Target: acyl carrier protein from Streptomyces (possibly a single domain of it).

Target sequence: MGKAYGVVADILVGKFQFTEGELSPGATLEEIDLDSLGRVEFALTLRESTGVPFGDDQITLDTTLGEIADAVEAAWGAGTAVAPR

Starting nanobody sequence: QVQLQESGGGLVQAGGSLRLSCAASGNFLKILRMGWYRQAPGKERELVASITSSGITKYADSVKGRFTISRDNAKNTVYLQMNSLKPEDTAVYYCAALPVSFGGGGGEFISFSTYWGQGTQVTVSS

Folding the sequences together gives this model.
Amino acid sequence: MGKAYGVVADILVGKFQFTEGELSPGATLEEIDLDSLGRVEFALTLRESTGVPFGDDQITLDTTLGEIADAVEAAWGAGTAVAPR
Amino acid sequence: QVQLQESGGGLVQAGGSLRLSCAASGNFLKILRMGWYRQAPGKERELVASITSSGITKYADSVKGRFTISRDNAKNTVYLQMNSLKPEDTAVYYCAALPVSFGGGGGEFISFSTYWGQGTQVTVSS
């Protein structure tokens, strides 16, 4: 499936002017040179695009693109399964 | 509310081997990354090796070719096989894990932040 990684990549390519060659699941935000302002704006855009309620400080420079995507997918799965009795 | 339990440290002669283990337990959806850091006296803590749930690894240059990280996702356990040990490998080794869980106590947001073990001493004698 990999839908979440596609969303992550689309945001970085579309809104932050990265090329697909600069991106990989193993790359961190620091390694692709996303600064602290860019990180904040990326997190807000990601929250808007995915509906996942990330905390403001949860995405750090040492987090990889694949880890961000995996966190989104885990949240999507849990959100559809989380129902109070 | 993740707990990390390290084991496998000790004293070994230069050239020898040790295998570190770290088991994660607690309340989480998934552990995105596990790894090992080390801190020698008077030095800053440094990454030794890390491995993601998908198997992507990263190693410090000083340990490449000598150390191998692996994990068992079913057991939420990470291993560090340390071969060809040198006196400069002497340090406290810390397990680290990056879980994903619902945070805020009430589960209202996604949280992923690093948890640390208590550390295990590795001493390599010359």

All statements about binding here come from computed structures and computed comparisons; nothing has been measured.

### Mutant 1: Arg33Lys, Val100Ile, Glu108Leu

Residues are numbered sequentially along each chain. Arg33 sits in CDR1 of the nanobody, and Val100 and Glu108 in CDR3. The first keeps its positive charge, the second gains a little bulk, and the third swaps an acid for a greasy side chain. The starting design, which is the first reference, has no settled predicted pose, so the old residues have no reliable contacts to describe.

The mutant is predicted to bind worse, and the starting design remains the reference. The new residues have no dependable contacts either, so the structure does not say which mutation is responsible.

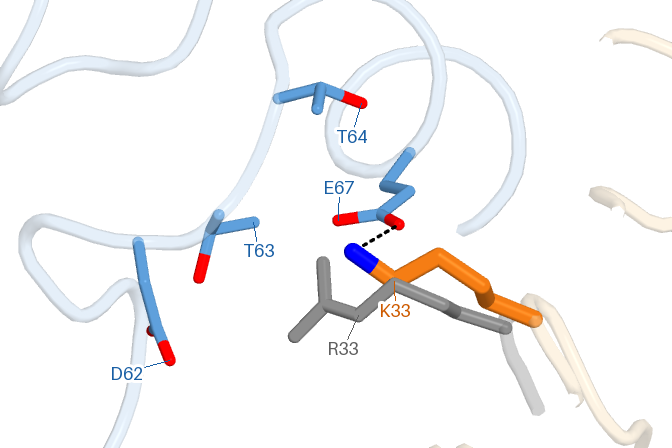
Arg33Lys in close-up, with the old side chain in gray, the new one in orange and the target's Asp62, Thr63, Thr64 and Glu67 in blue. Dashes in these pictures mark polar contacts in a single prediction; the text follows the consensus of the predictions, so the two can differ.

### Mutant 2: Leu29Lys, Leu32Ile, Phe109Tyr

Leu29 and Leu32 are in CDR1, Phe109 in CDR3. Leu29Lys introduces a positive charge, Leu32Ile only reshapes an aliphatic side chain, and Phe109Tyr adds a hydroxyl to an aromatic ring. As before, the reference offers no trustworthy contacts for the old residues.

This combination comes out behind in the prediction, and the reference is unchanged. Without a settled pose, the loss cannot be assigned to any one of the three.

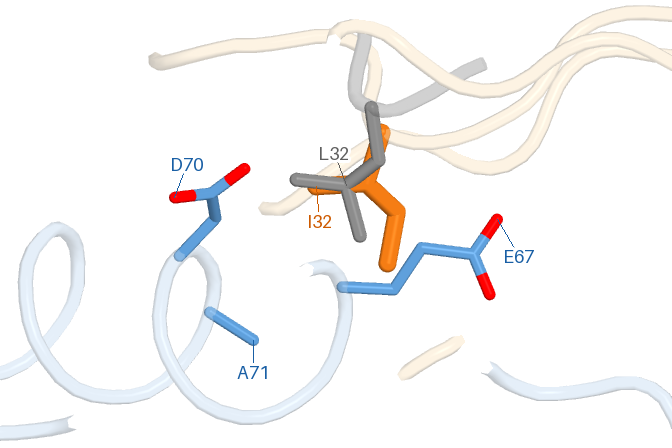
Leu32Ile in close-up, with the target's Glu67, Asp70 and Ala71.

### Mutant 3: Leu29Phe

Here a single mutation replaces the aliphatic Leu29 of CDR1 with a larger, aromatic phenylalanine. What Leu29 touches in the reference is still undefined.

The mutation is predicted to impair binding, so the reference keeps leucine. Because it is made alone, the effect belongs to this position, but no reliable contact explains it.

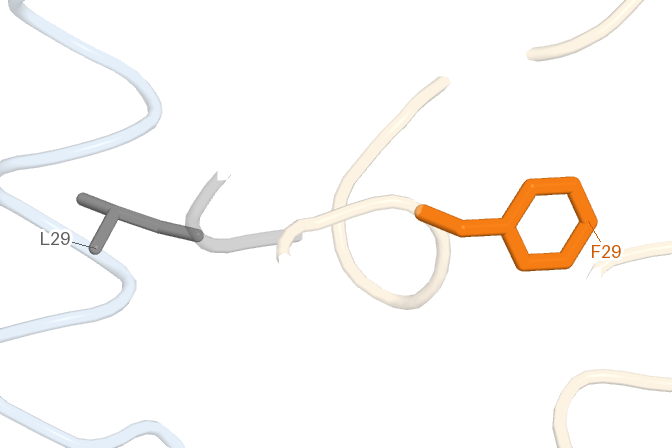
Leu29Phe in close-up, the old binder laid onto the new pose, with no target residue close enough to be drawn.

### Mutant 4: Leu32Ile, Arg33Tyr, Phe109Tyr

Leu32Ile and Phe109Tyr appear together again, this time with Arg33Tyr, which trades a positive charge in CDR1 for a neutral aromatic ring. The old residues' contacts remain unresolved.

The mutant is predicted to destabilize the complex relative to the reference, which stays in place. The new side chains have no settled positions against the target, and the three effects cannot be separated.

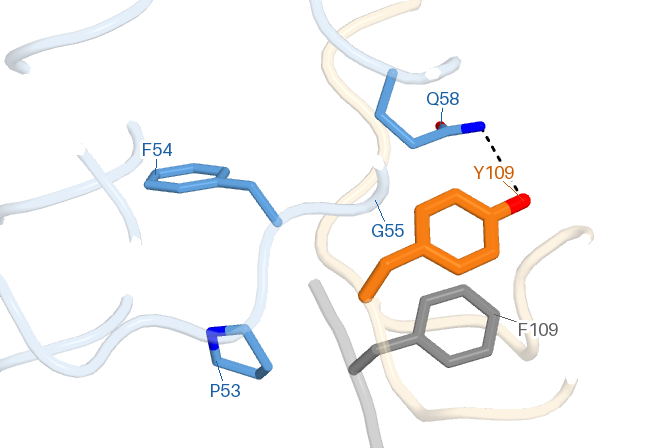
Phe109Tyr in close-up, with the target's Pro53, Phe54, Gly55 and Gln58.

### Mutant 5: Arg33Tyr, Phe109Met, Phe112Pro

Arg33Tyr recurs, joined by two CDR3 mutations: Phe109Met replaces a ring with a flexible side chain, and Phe112Pro puts a rigid proline in place of another ring. Again, no firm contacts are known for the old residues.

Predicted binding is worse, and the starting design is still the reference. The contacts offer no explanation.

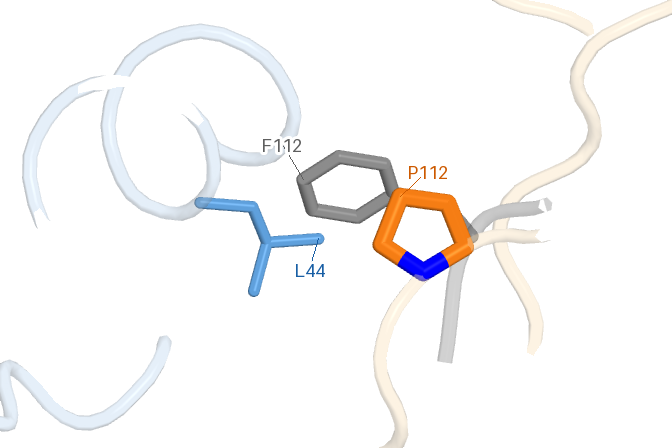
Phe112Pro in close-up, the old binder laid onto the new pose, with the target's Leu44.

### Mutant 6: Leu98Lys, Phe109Tyr, Phe112Ile

All three positions are in CDR3. Leu98Lys turns a greasy side chain into a positive one, Phe109Tyr returns, and Phe112Ile exchanges a ring for a compact, branched aliphatic. The reference still gives the old residues no defined partners.

The mutant is predicted to bind far better and becomes the new reference. The modelled pose is now settled enough to read. Lys98 forms a salt bridge with the target's Asp62 and hydrogen bonds with its Thr60 and Thr63. Tyr109 rests against Gly55. Ile112 nestles against Phe54 and Ala71, and its backbone hydrogen-bonds with that of Gln58. Opposite charges probably help at position 98, but the gain belongs to the three mutations jointly.

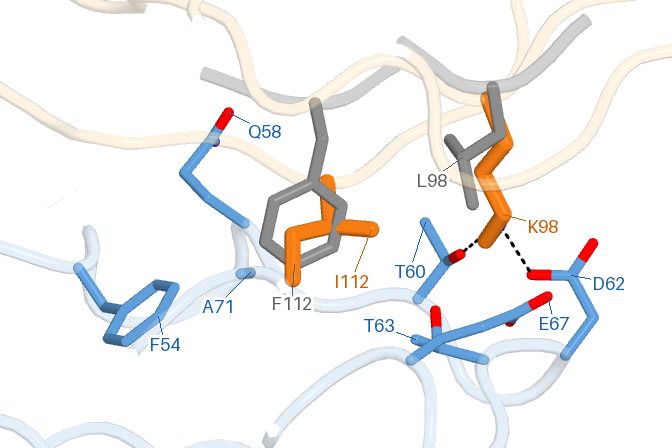
Phe112Ile and Leu98Lys in close-up, with the target's Phe54, Gln58, Thr60, Asp62, Thr63, Glu67 and Ala71.

### Mutant 7: Arg33Ile

In the reference, the side chain of Arg33 hydrogen-bonds to the backbone of the target's Asp62 and forms a salt bridge with Glu67. Isoleucine can do neither.

Even so, the mutant is predicted to bind about as well as the reference, which is kept. Ile33 only grazes Glu67, while the binder's Lys98 picks up a salt bridge with Glu67 and a hydrogen bond to the backbone of Asp62. This takeover by a second positive residue may offset the loss, along with some lost contacts from Leu29, Leu32 and Ile110.

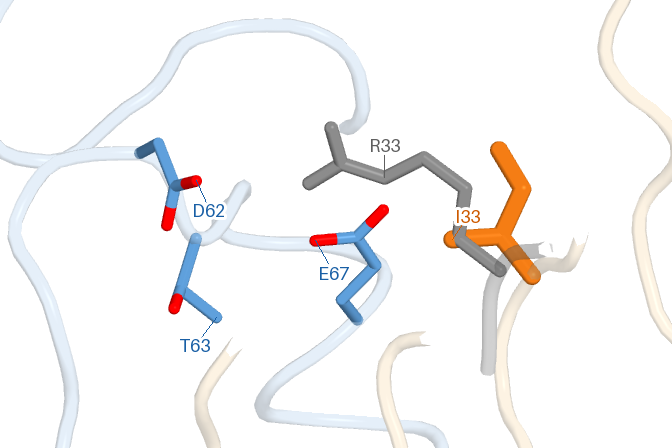
Arg33Ile in close-up, with the target's Asp62, Thr63 and Glu67.

### Mutant 8: Lys98Arg, Glu108Gly, Ile112Leu

Lys98 holds Asp62, Thr60 and Thr63 of the target. Glu108 makes only marginal contact with Pro53. Ile112 lies against Phe54 and Ala71 and pairs through its backbone with Gln58. The mutations keep the charge at 98, remove the side chain at 108 and reshape the aliphatic at 112.

The prediction shows no real difference, and the reference stays. Arg98 repeats every contact of Lys98. Leu112 keeps Phe54 and Ala71, also touches Gln58, and still hydrogen-bonds to it through its own backbone. Similar charge and greasiness plausibly account for the near tie.

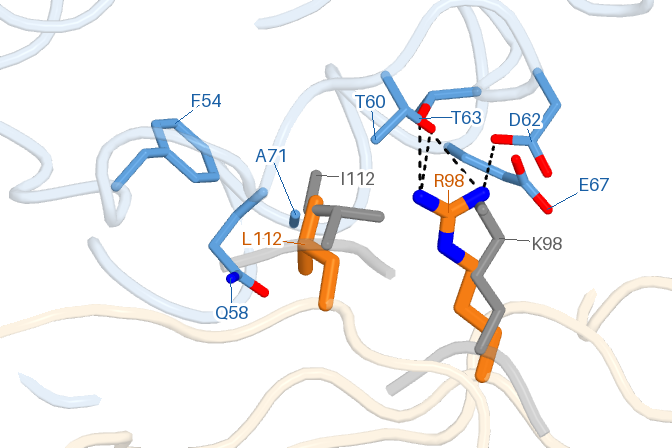
Ile112Leu and Lys98Arg in close-up, with the target's Phe54, Gln58, Thr60, Asp62, Thr63, Glu67 and Ala71.

### Mutant 9: Leu29Pro, Lys30Val, Ser113Gln

Leu29 lies along the target's helix at Ala74, Ala75 and Ala78, with Lys30 beside it on Ala74. Ser113, in CDR3, has a faint contact with Thr60. The mutations bring in a rigid proline, a shorter uncharged side chain and a longer polar one.

The mutant comes out far behind in the prediction, and the reference holds. Pro29 keeps only Ala74, and Val30 hardly reaches it. Gln113 gains contact with Gln58, including a hydrogen bond from its own backbone, but Ile112 loses Phe54. The reduced greasy contact along the helix may contribute, though the mutations are not separated.

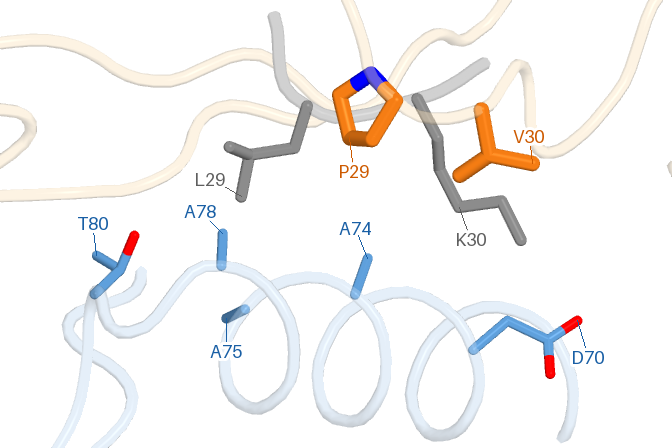
Leu29Pro and Lys30Val in close-up, with the target's Asp70, Ala74, Ala75, Ala78 and Thr80.

### Mutant 10: Pro99Val

Pro99 sits in CDR3 next to Lys98 but has no steady contact with the target. Valine removes the proline ring's constraint on the backbone.

This single mutation is predicted to improve binding, and the mutant becomes the reference. Val99 touches nothing on the target either. Elsewhere, the binder's Ser53 gains a hydrogen bond with Asp70, while Leu29 loses Ala74. Relief of the backbone constraint is a possible cause, but the contacts do not establish it.

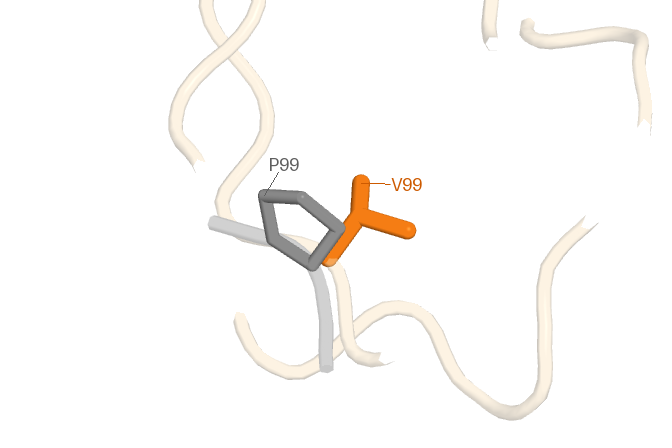
Pro99Val in close-up, with no target residue close enough to be drawn.

### Mutant 11: Ile31Leu, Ser54Gly, Thr114Asn

Ile31 in CDR1, Ser54 in CDR2 and Thr114 in CDR3 all lack steady contacts with the target in the reference.

Together the mutations are predicted to stabilize the complex, and this mutant becomes the reference. Leu31 and Gly54 still touch nothing, whereas Asn114 hydrogen-bonds with the target's Asp62. Lys98 also gains contact with Asp62 and Glu67, although Leu32 loses Asp70 and Ala71, and the binder's Lys58 loses a salt bridge with Glu31. A polar side chain suits the acidic Asp62, but Asn114's share of the gain is not isolated.

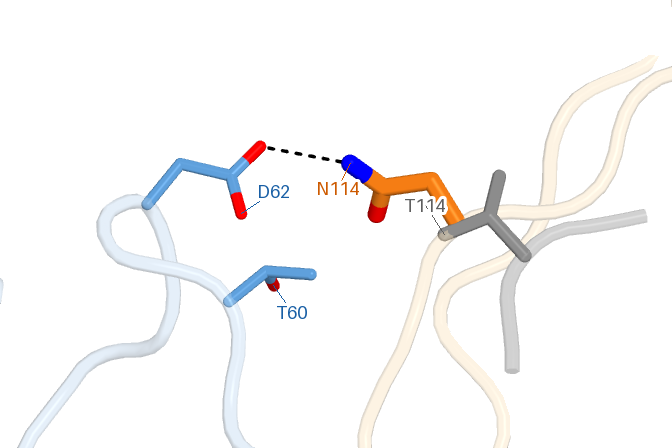
Thr114Asn in close-up, with the target's Thr60 and Asp62.

### Mutant 12: Tyr109Phe, Ile112Phe, Asn114Thr

Tyr109 touches the target's Gly55 and Gln58. Ile112 sits among Phe54, Ile59, Thr63, Ile68 and Ala71, with backbone pairing to Gln58 and Thr60. Asn114 hydrogen-bonds with Asp62. These mutations return all three positions to their starting residues.

The mutant is predicted to bind far worse, so the reference stands. Phe109 loses Gln58 but reaches Pro53. Phe112 gives up Ile59, Ile68 and the pairing with Thr60, and Thr114 has no steady contact. The larger ring may fit the pocket around position 112 less well, but the three mutations share the loss.

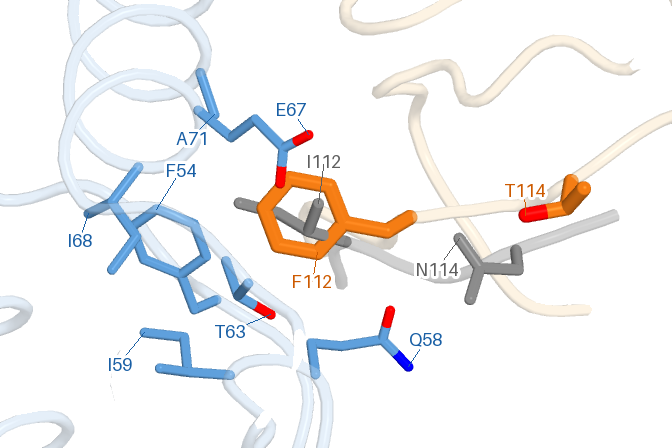
Ile112Phe and Asn114Thr in close-up, with the target's Phe54, Gln58, Ile59, Thr63, Glu67, Ile68 and Ala71.

### Mutant 13: Ile110Lys

Ile110, in CDR3, lies against the target's Pro53 and Phe54, and its backbone hydrogen-bonds with the backbones of Pro53 and Gly55. Lysine puts a charged side chain at this greasy contact.

The mutation is predicted to impair binding severely, and the reference keeps isoleucine. The model no longer settles on a pose, so Lys110 has no reliable contacts. The likely reason is the poor match between a charge and a nonpolar surface.

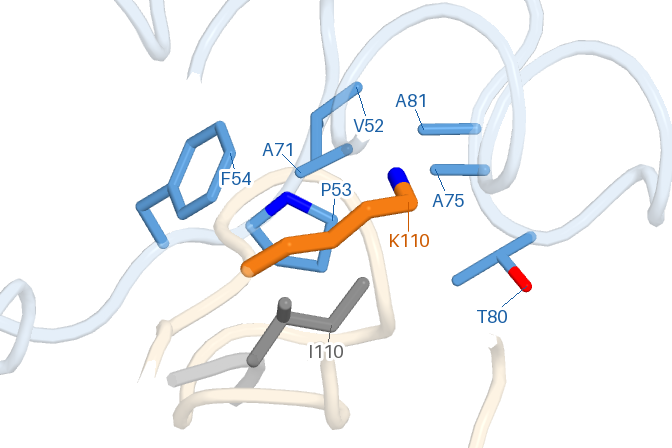
Ile110Lys in close-up, the variant laid onto the earlier design's pose, with the target's Val52, Pro53, Phe54, Ala71, Ala75, Thr80 and Ala81.

### Mutant 14: Leu29Ala, Tyr109Asp, Ile112Phe

Leu29 contacts the target's Ala75, Tyr109 covers Gly55 and Gln58, and Ile112 fills the pocket lined by Phe54, Ile59, Ile68 and Ala71. The mutations shrink the first, replace the second's ring with an acid and enlarge the third.

Predicted binding is far worse, and the reference is retained. The settled pose disappears, leaving no new contacts to interpret. Loss of nonpolar surface at 29 and 109 may matter, but no single mutation can be blamed.

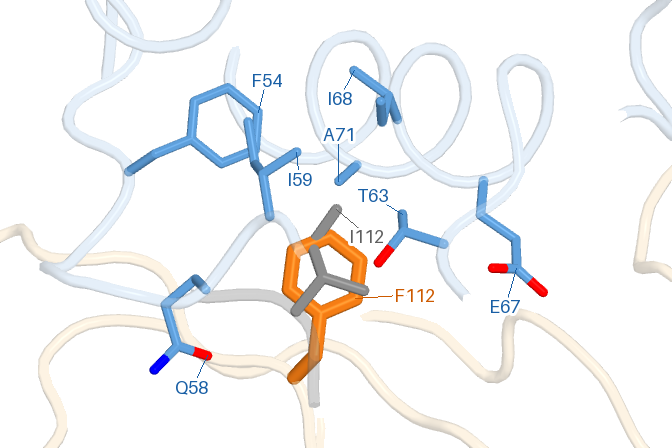
Ile112Phe in close-up, with the target's Phe54, Gln58, Ile59, Thr63, Glu67, Ile68 and Ala71.

### Mutant 15: Leu29Ile, Arg33Gln, Val100Thr

Leu29 touches Ala75. Arg33 forms a salt bridge with Glu67 and hydrogen-bonds to the backbone of Asp62. Val100, in CDR3, rests on Ala71. The mutations reshape one aliphatic, neutralize the arginine and make the valine polar.

The mutant is predicted to destabilize the complex strongly, leaving the reference as it was. Ile29 shifts to Ala74, Thr100 keeps Ala71, and Gln33 makes only slight contact with Glu67. Lys98 also loses its hydrogen bonds with Thr60 and Thr63. Unlike in Arg33Ile, where Lys98 gains contacts, here both positive positions weaken, which may explain part of the drop.

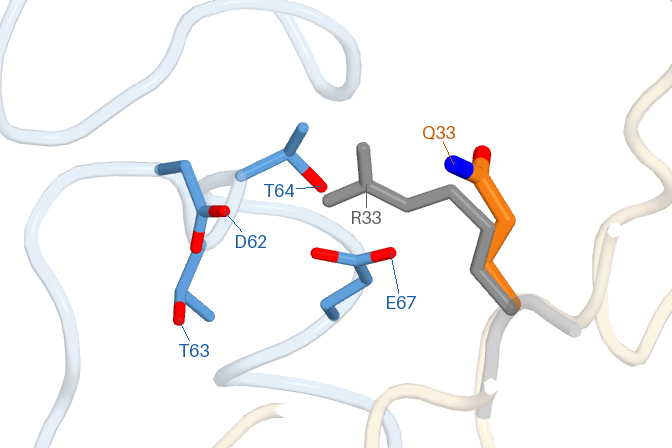
Arg33Gln in close-up, with the target's Asp62, Thr63, Thr64 and Glu67.

### Mutant 16: Ile110Leu, Ser111Gly, Ile112Leu

Ile110 lies on Pro53 and Phe54, Ser111 touches Gln58, and Ile112 occupies its pocket with backbone pairing to Gln58 and Thr60. Two mutations exchange one aliphatic for another, and the middle one removes a side chain.

The mutant comes out far behind in the prediction, and the reference is not replaced. Leu110 keeps its contacts and adds Val52, but Gly111 nearly loses Gln58. Leu112 loses Ile68 and the pairing with Thr60, while Lys98 loses some contact with Asp62 and Glu67. Glycine's added flexibility may loosen this stretch, though that is only one candidate among three.

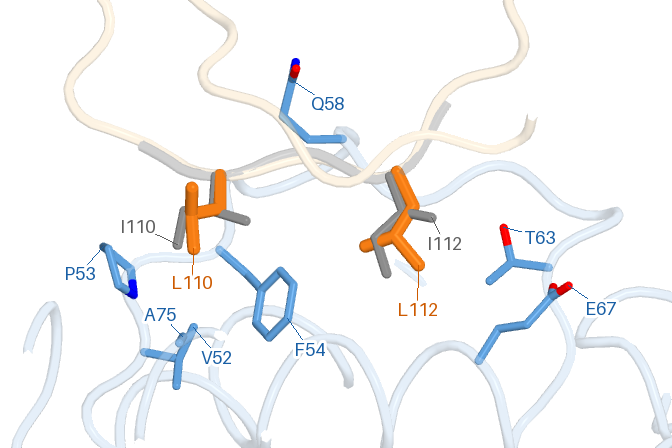
Ile112Leu and Ile110Leu in close-up, with the target's Val52, Pro53, Phe54, Gln58, Thr63, Glu67 and Ala75.

### The best design

Mutant 11 is the overall best, and is predicted to bind far better than the starting design. It carries Leu98Lys, Phe109Tyr and Phe112Ile, then Pro99Val, then Ile31Leu, Ser54Gly and Thr114Asn.

Final nanobody sequence: QVQLQESGGGLVQAGGSLRLSCAASGNFLKLLRMGWYRQAPGKERELVASITSGGITKYADSVKGRFTISRDNAKNTVYLQMNSLKPEDTAVYYCAAKVVSFGGGGGEYISISNYWGQGTQVTVSS

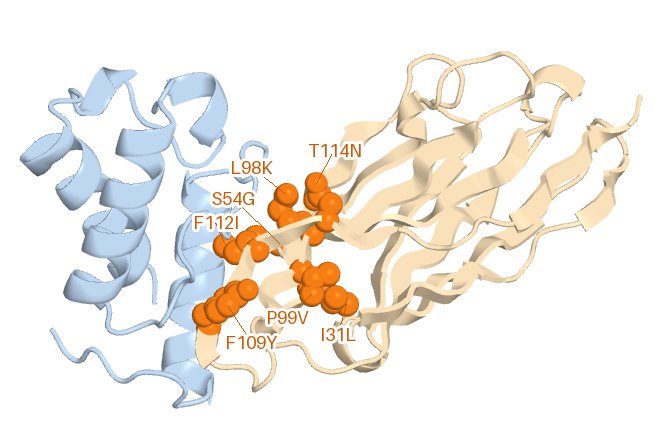
The whole final complex, with the target in pale blue, the binder in pale orange and the side chains that differ from the start as orange spheres.

### What this target wants from a binder

The predictions favor a CDR3 that combines a positive charge with compact greasy side chains. At position 98, a lysine or arginine suits the target's Asp62 and neighboring threonines. At 110, an aliphatic side chain suits Pro53 and Phe54, and a charge there is the clearest thing to avoid, since Ile110Lys fails in the prediction on its own. At 112, isoleucine is the favored choice. Leucine is tolerated in one combination but not in another, and phenylalanine appears only in combinations that come out far behind once the pose is settled.

Tyrosine at 109 and asparagine at 114 belong to the best design, but neither is tested alone. Valine at 99 helps by itself without touching the target, a reminder that residues outside the contact surface can matter.

In CDR1, leucine at 29 suits the alanine-rich helix, and every replacement tried comes out behind, though only phenylalanine is tested alone. Arg33 pairs well with Glu67 but looks replaceable when Lys98 can cover for it. Changing several contact residues at once is risky here, and such losses cannot be traced to one position.